Student: The target is D-aminoacyl-tRNA deacylase from Geobacter metallireducens: MKAVIQRVSEARVVVDGEVVGAIERGILVLLGVEKGDAERDAAWLAEKVAGLRIFEDEAGKMNLSVREVTGGILAVSQFTLAGNCAKGRRPSFDTAAPPDEGKRLYGRFVDFMRETGIPTATGIFQADMKVHLVNDGPVTFILESPKATGG

The starting design is a 67-residue minibinder: DDYRILREIRKEVWVDDGTIYELILARVEFEGKEYLATILIIRWPSGKVNELAIFRRGNETVIIIKN

Modelled complex:
Amino acid sequence: MKAVIQRVSEARVVVDGEVVGAIERGILVLLGVEKGDAERDAAWLAEKVAGLRIFEDEAGKMNLSVREVTGGILAVSQFTLAGNCAKGRRPSFDTAAPPDEGKRLYGRFVDFMRETGIPTATGIFQADMKVHLVNDGPVTFILESPKATGG
Amino acid sequence: DDYRILREIRKEVWVDDGTIYELILARVEFEGKEYLATILIIRWPSGKVNELAIFRRGNETVIIIKN
Repeated sequence: MKAVIQRVSEARVVVDGEVVGAIERGILVLLGVEKGDAERDAAWLAEKVAGLRIFEDEAGKMNLSVREVTGGILAVSQFTLAGNCAKGRRPSFDTAAPPDEGKRLYGRFVDFMRETGIPTATGIFQADMKVHLVNDGPVTFILESPKATGG
Repeated sequence: DDYRILREIRKEVWVDDGTIYELILARVEFEGKEYLATILIIRWPSGKVNELAIFRRGNETVIIIKN
């Protein structure tokens, strides 16, 4: 399971002209569910996002987590994030999970994210969405859950 | 339509396991203004189409997701 993490000063998801999820300071999570992913991958990523020290302290050092800055999470399912160009000049999406499995495990990620106690907003799965964000930094990370037998 | 392609600048198309991928750099119209966008279209063997467009608008990034 892959995630693109964007540190934001604000972000929102708009569906049919209505804001359906919004945060101020926090993290936009664009989640890519891959073939063979399980609930443990969603749990691992949620714990990783909760604990990442990507917010600056008073000295300007990235020493604070989203929890420590009282930030929020905006979780958006984006299967296109499973794309990989590292092996060629064209993207490959052969690792992406089918839509039904993608929906299920995205829901599990959101559940695990909320279990950490961090305020978590979402889009609407399978809706046409407009995501608006203001990058804070920019600070961008790619997270990937551990494979197979390692857990 | 949330955005409209005005002019394609560059387009790459490939097929992988019956799925068609289109990666497009284009000028788009969104809410009455023109932007430089990166667009990914995925056409599944089932006939389902997924679409993603990304562009900047001032200090904001806009991501349009069509499922």

Where do they meet?

Tutor: The binder's fifth strand pairs with a target strand: binder T61, I63 and I65 make backbone hydrogen bonds to target L133, V131 and M129. Nearby, binder Y21, L40 and I42 gather around target F93, on a loop. All structures and effects on binding here are computed judgments of a modelled interface, not measurements.

Student: Each trial alters the working design, the best so far. What does L23F do?

Tutor: It ranks about the same, so L23 stays. This second-strand leucine has no lasting target contact, and phenylalanine only grazes target C85. Binder W44 gains contacts with target A96, A97 and P98, perhaps offset by I42 leaving target F93 and T61 losing its hydrogen bond to target N135.

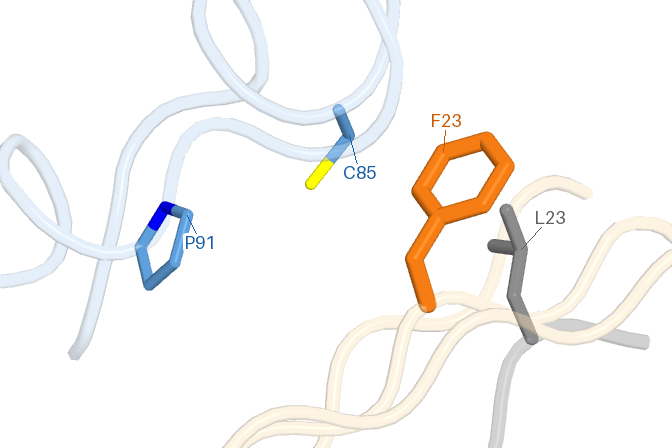
L23F beside target C85 and P91, with the old side chain gray, the new one orange and target residues blue. In every panel, a dashed line is a polar contact in that particular model; a bond that most other predictions lack is treated as absent in the text.

Student: And V15T, in the first strand?

Tutor: The predicted effect is neutral, and V15 remains. Threonine adds a hydroxyl at much the same size, but neither residue steadily engages the target.

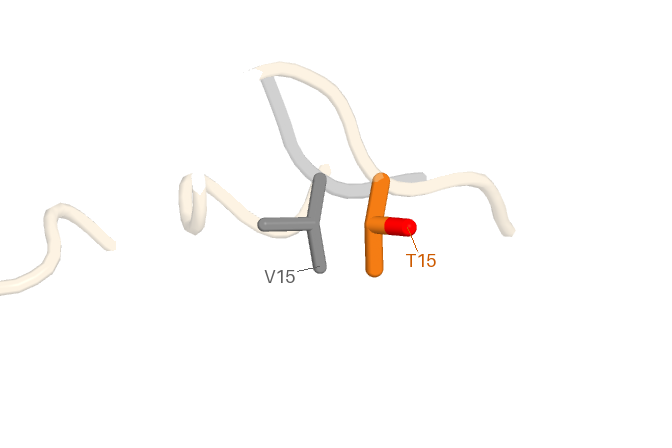
V15T, with no target residue near enough to draw.

Student: What happens with K66P?

Tutor: It ranks far worse and is dropped. K66, in the fifth strand, lies against target D128, whereas the variant cannot be placed reliably. Proline lacks an amide hydrogen and restricts the backbone, so it probably distorts the pairing strand.

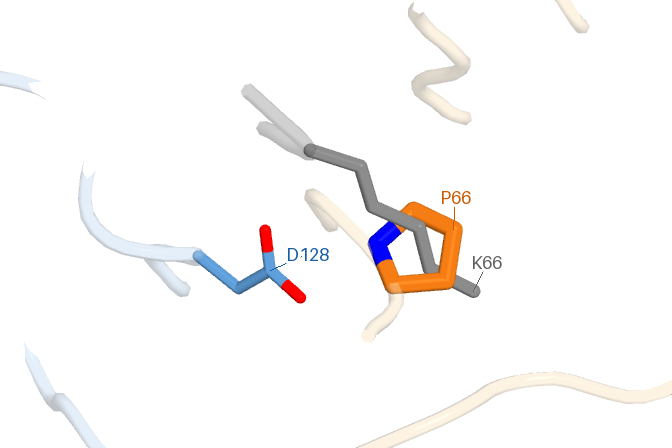
K66P laid onto the earlier pose, beside target D128.

Student: How about E12Q with Y21F?

Tutor: The ranking hardly moves, and neither is kept. In the first strand, E12 brushes target R90, while glutamine has no steady contact. In the second, phenylalanine rests on target F93 as tyrosine does, suggesting that the hydroxyl is dispensable.

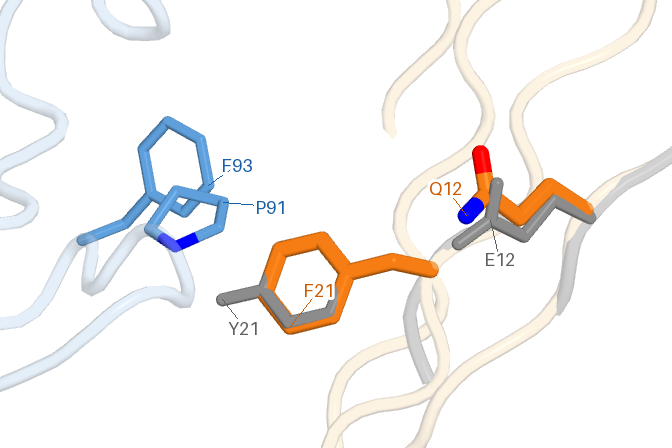
Y21F and E12Q with target P91 and F93, the old binder laid onto the new pose.

Student: What about K66Q?

Tutor: It ranks level with the working design, which retains lysine. Glutamine also lies against target D128, so the positive charge seems unnecessary. That supports a backbone explanation for proline's penalty.

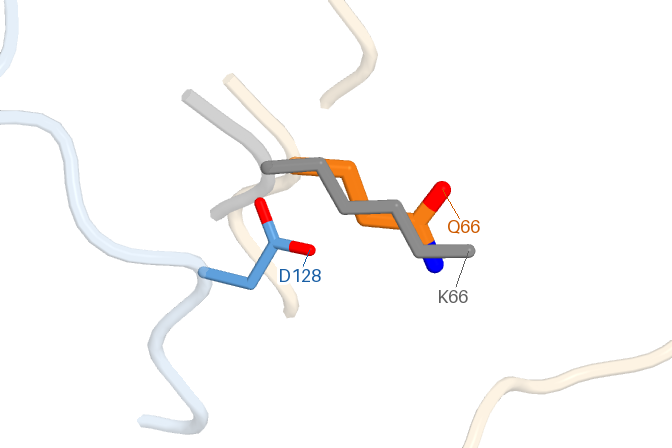
K66Q beside target D128.

Student: And W44L together with E60N?

Tutor: The predicted effect is neutral, so both are set aside. Leucine loses the third-strand tryptophan's contact with target F79. Asparagine gives up E60's salt bridge to target R12 and hydrogen bond to target H132. Neighbouring binder N59 gains hydrogen bonds to target N135, which may compensate.

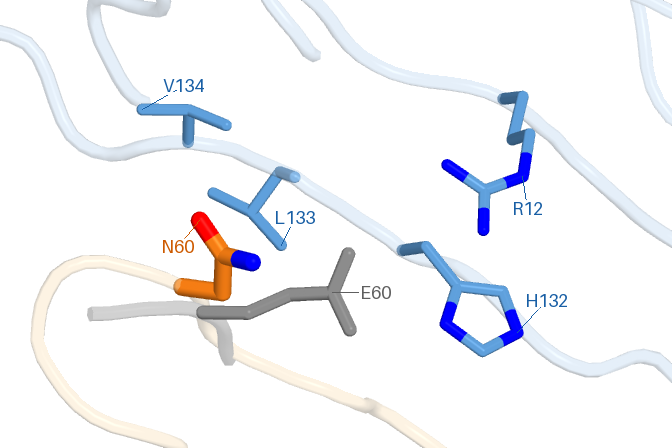
E60N with target R12, H132, L133 and V134.

Student: What does L40S do?

Tutor: It ranks worse and is rejected. From the third strand, L40 presses against target T80 and F93. With serine the binder sits differently, and S40 hydrogen-bonds to the backbone of target T140 and touches target F141. A small polar residue probably cannot maintain the original nonpolar packing.

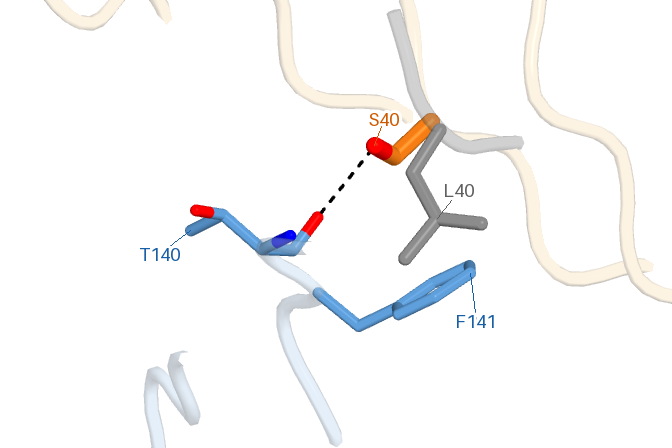
L40S with target T140 and F141, the old binder laid onto the new pose.

Student: How do T61W and I63W fare?

Tutor: Their predicted effect is strongly negative, and neither is adopted. Both keep their backbone pairing, and W63 reaches target L30 and V131, but position 61 loses its hydrogen bond to target N135, and binder E60 stops packing against target H132. The rings may be too bulky here, though their separate costs are unknown.

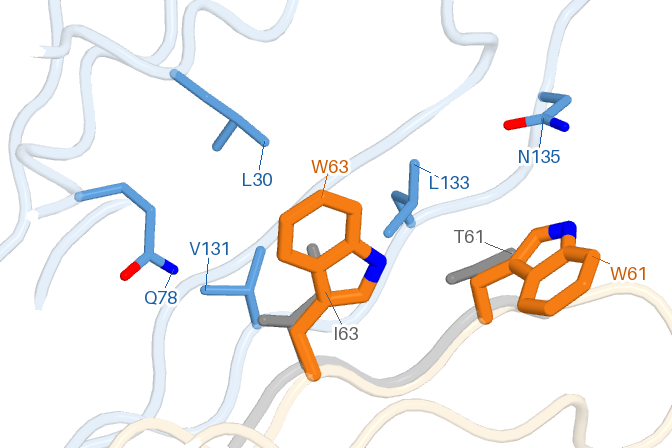
I63W and T61W with target L30, Q78, V131, L133 and N135.

Student: And F30Y with W44H?

Tutor: This pair ranks better and enters the working design. In the second strand, tyrosine keeps phenylalanine's contact with target K130, while histidine loses tryptophan's contact with target F79. These contacts do not explain the gain, and neither substitution can be credited alone.

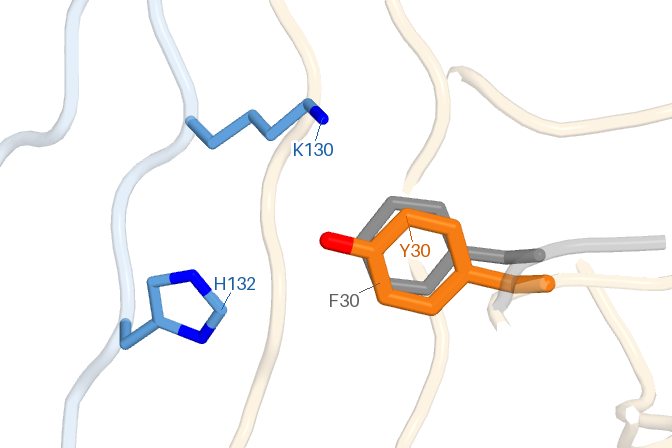
F30Y beside target K130 and H132.

Student: What comes of L40I with I63R?

Tutor: The variant ranks far worse and is discarded. Beforehand, L40 touches target F93 and I63 touches target L133; afterwards, no dependable arrangement emerges. A charge among the nonpolar target residues around position 63 is a plausible cause, but L40I may contribute.

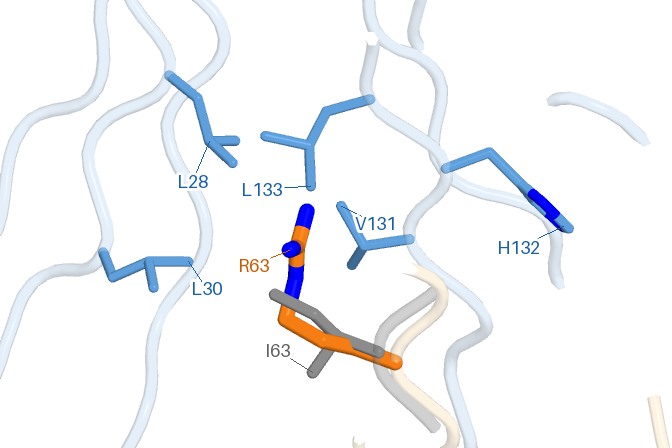
I63R laid onto the earlier pose, with target L28, L30, V131, H132 and L133.

Student: What about R27I, in the second strand?

Tutor: The predicted effect is positive, and I27 is carried forward. Neither residue steadily touches the target. Elsewhere, binder Y30 gains packing and a hydrogen bond with target H132, and D2 settles against target K130, while E60 loses its salt bridge to target R12. Isoleucine suits strands, so it may act indirectly through the binder's sheet.

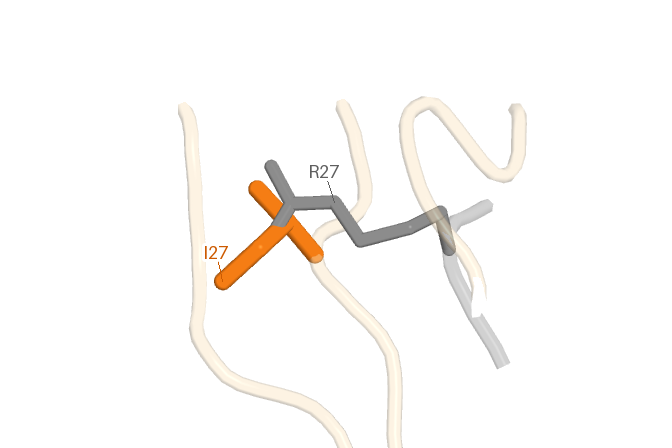
R27I, with no target residue close enough to show.

Student: And V62Y with I65T?

Tutor: Together they rank worse, so neither stays. Tyrosine keeps valine's contact with target H132, but binder Y30 loses its hold on target K130 and H132. Threonine retains the backbone pairing and hydrogen-bonds to target Q78, but no longer packs against target M129. Either crowding at 62 or lost nonpolar contact at 65 could be responsible.

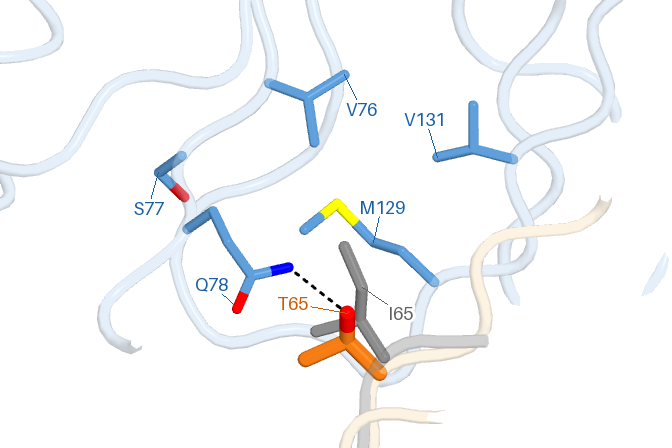
I65T with target V76, S77, Q78, M129 and V131.

Student: What happens with K11R and Y30F?

Tutor: There is little predicted change, and the working design stands. Position 11, in the first strand, has no steady contact either way. F30 still touches target K130 and H132 without the hydrogen bond, which suggests that the hydroxyl matters little.

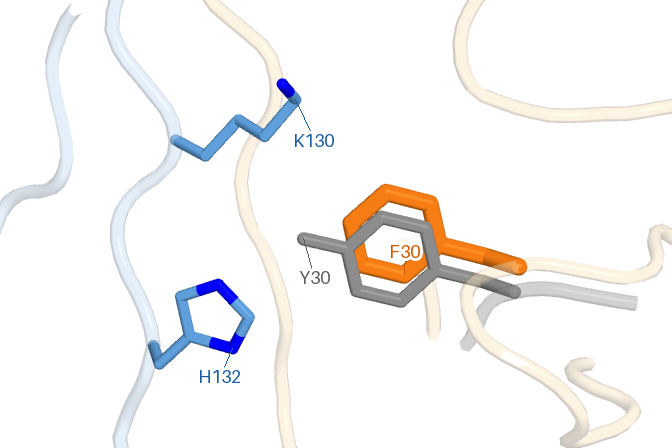
Y30F beside target K130 and H132.

Student: How about E31K with I65E?

Tutor: The predicted effect is strongly negative, and both are dropped. Loop residue 31 loses only a glancing contact with target H132. Like threonine, glutamate at 65 keeps the backbone pairing but trades packing against target M129 for a hydrogen bond to target Q78. Partly burying a charge may add to the cost, though this trial does not isolate it.

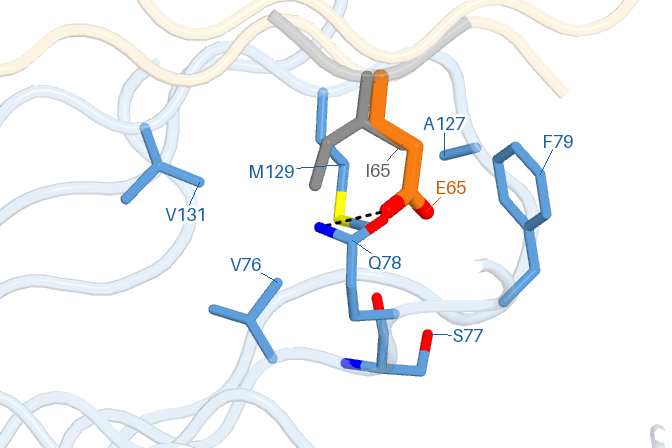
I65E with target V76, S77, Q78, F79, A127, M129 and V131.

Student: And Y21F by itself?

Tutor: It ranks about the same, leaving Y21 in place. Either ring meets target F93, again suggesting that the hydroxyl adds little.

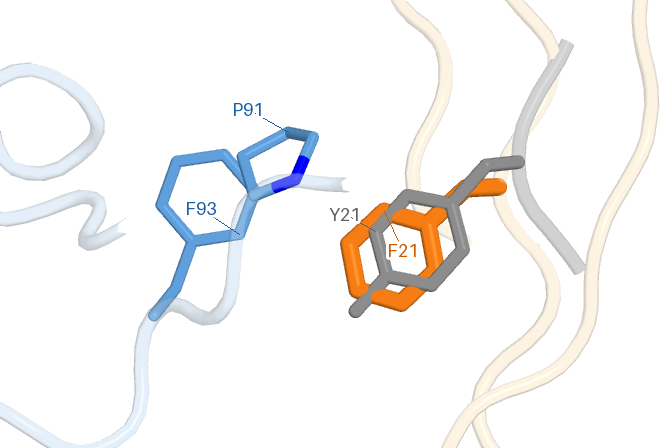
Y21F beside target P91 and F93.

Student: What do L52I and E60R do?

Tutor: They rank far worse and are rejected. In the fourth strand, position 52 goes from brushing target Q78 to resting on it. E60 only skims target L133 and N135, whereas arginine forms a salt bridge with target E10 and touches target V134, but approaches the positive target R12. Hydrogen bonds from binder Y30 to target H132 and binder N59 to target N135 are lost. Repulsion and these losses may outweigh the salt bridge, though L52I could share the blame.

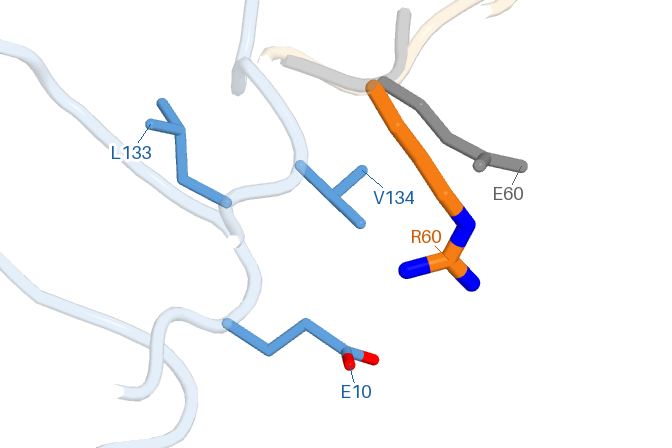
E60R with target E10, L133 and V134.

Student: What about Y21M?

Tutor: The predicted effect is neutral, so tyrosine remains. Methionine keeps the contact with target F93 and adds target P91. A flexible nonpolar chain apparently serves as well as a ring.

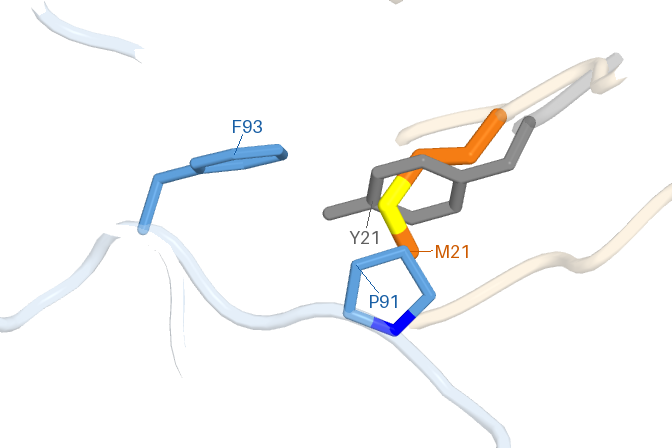
Y21M beside target P91 and F93.

Student: And D17N with E60I?

Tutor: The pair ranks better, and both join the working design. Loop position 17 has no steady target contact before or after, and isoleucine skims target L133 and N135 just as glutamate does. The contacts leave the gain unexplained; removing negative charges or favoring the strand at 60 might help.

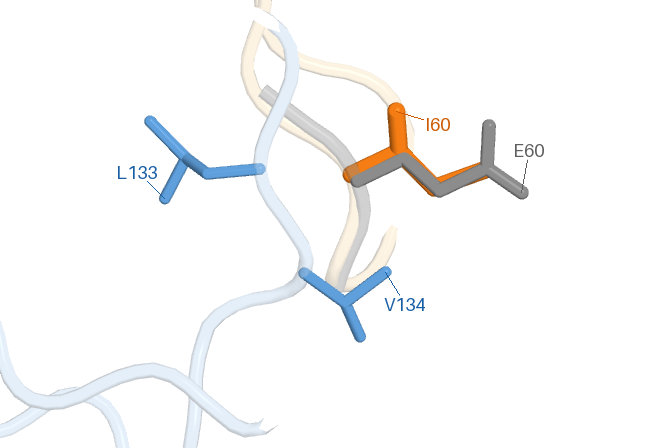
E60I beside target L133 and V134.

Student: What does I42L do?

Tutor: The ranking is essentially unchanged, and I42 stays. Both isomers reach target F93 from the third strand, so the exact branching seems unimportant.

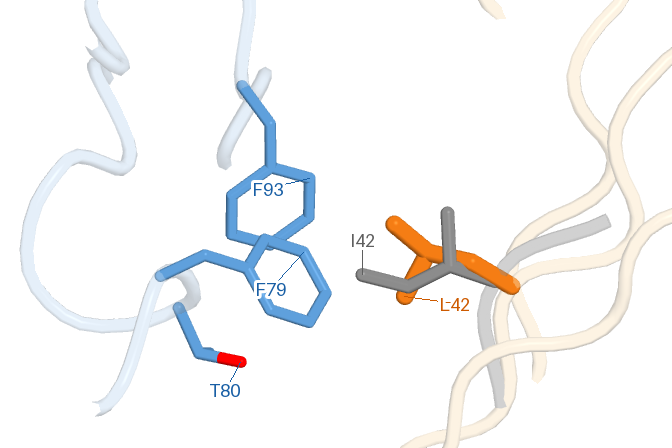
I42L with target F79, T80 and F93.

Student: Which design is best overall?

Tutor: The one carrying D17N, R27I, F30Y, W44H and E60I: DDYRILREIRKEVWVDNGTIYELILAIVEYEGKEYLATILIIRHPSGKVNELAIFRRGNITVIIIKN

It ranks far better than the start, and its interface is predicted with confidence.

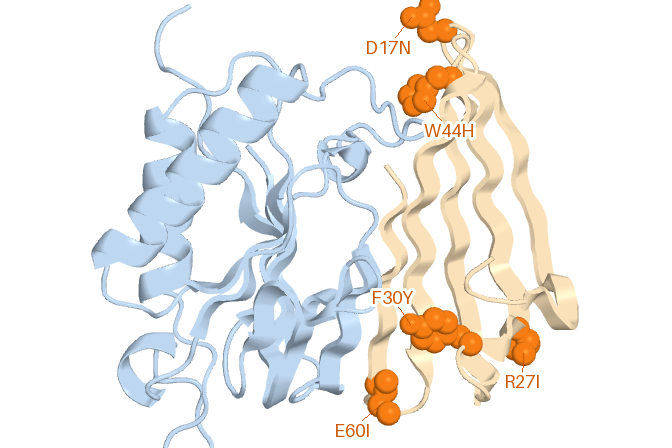
The final complex, with the target pale blue, the binder pale orange and side chains that differ from the start as orange spheres.

Student: So what does this target want from a binder?

Tutor: The predictions favor a regular strand, with binder N59, T61, I63 and I65 pairing with the backbones of target N135, L133, V131 and M129. They favor threonine at 61, which also hydrogen-bonds to target N135, and medium-sized nonpolar side chains at 63 and 65, although that evidence comes from paired substitutions.

Around target F93, they favor nonpolar packing: leucine at binder position 40, tyrosine, phenylalanine or methionine at 21, and isoleucine or leucine at 42. Either tyrosine or phenylalanine at 30 suits target H132. Isoleucine is favored at 27 despite having no steady target contact, and at 60 in company with N17.

The predictions argue against proline at 66 and serine at 40 and, less conclusively, against tryptophans at 61 and 63, arginine at 60 or 63, and polar residues at 65. A new hydrogen bond or salt bridge is no assurance of better predicted binding when existing packing is lost.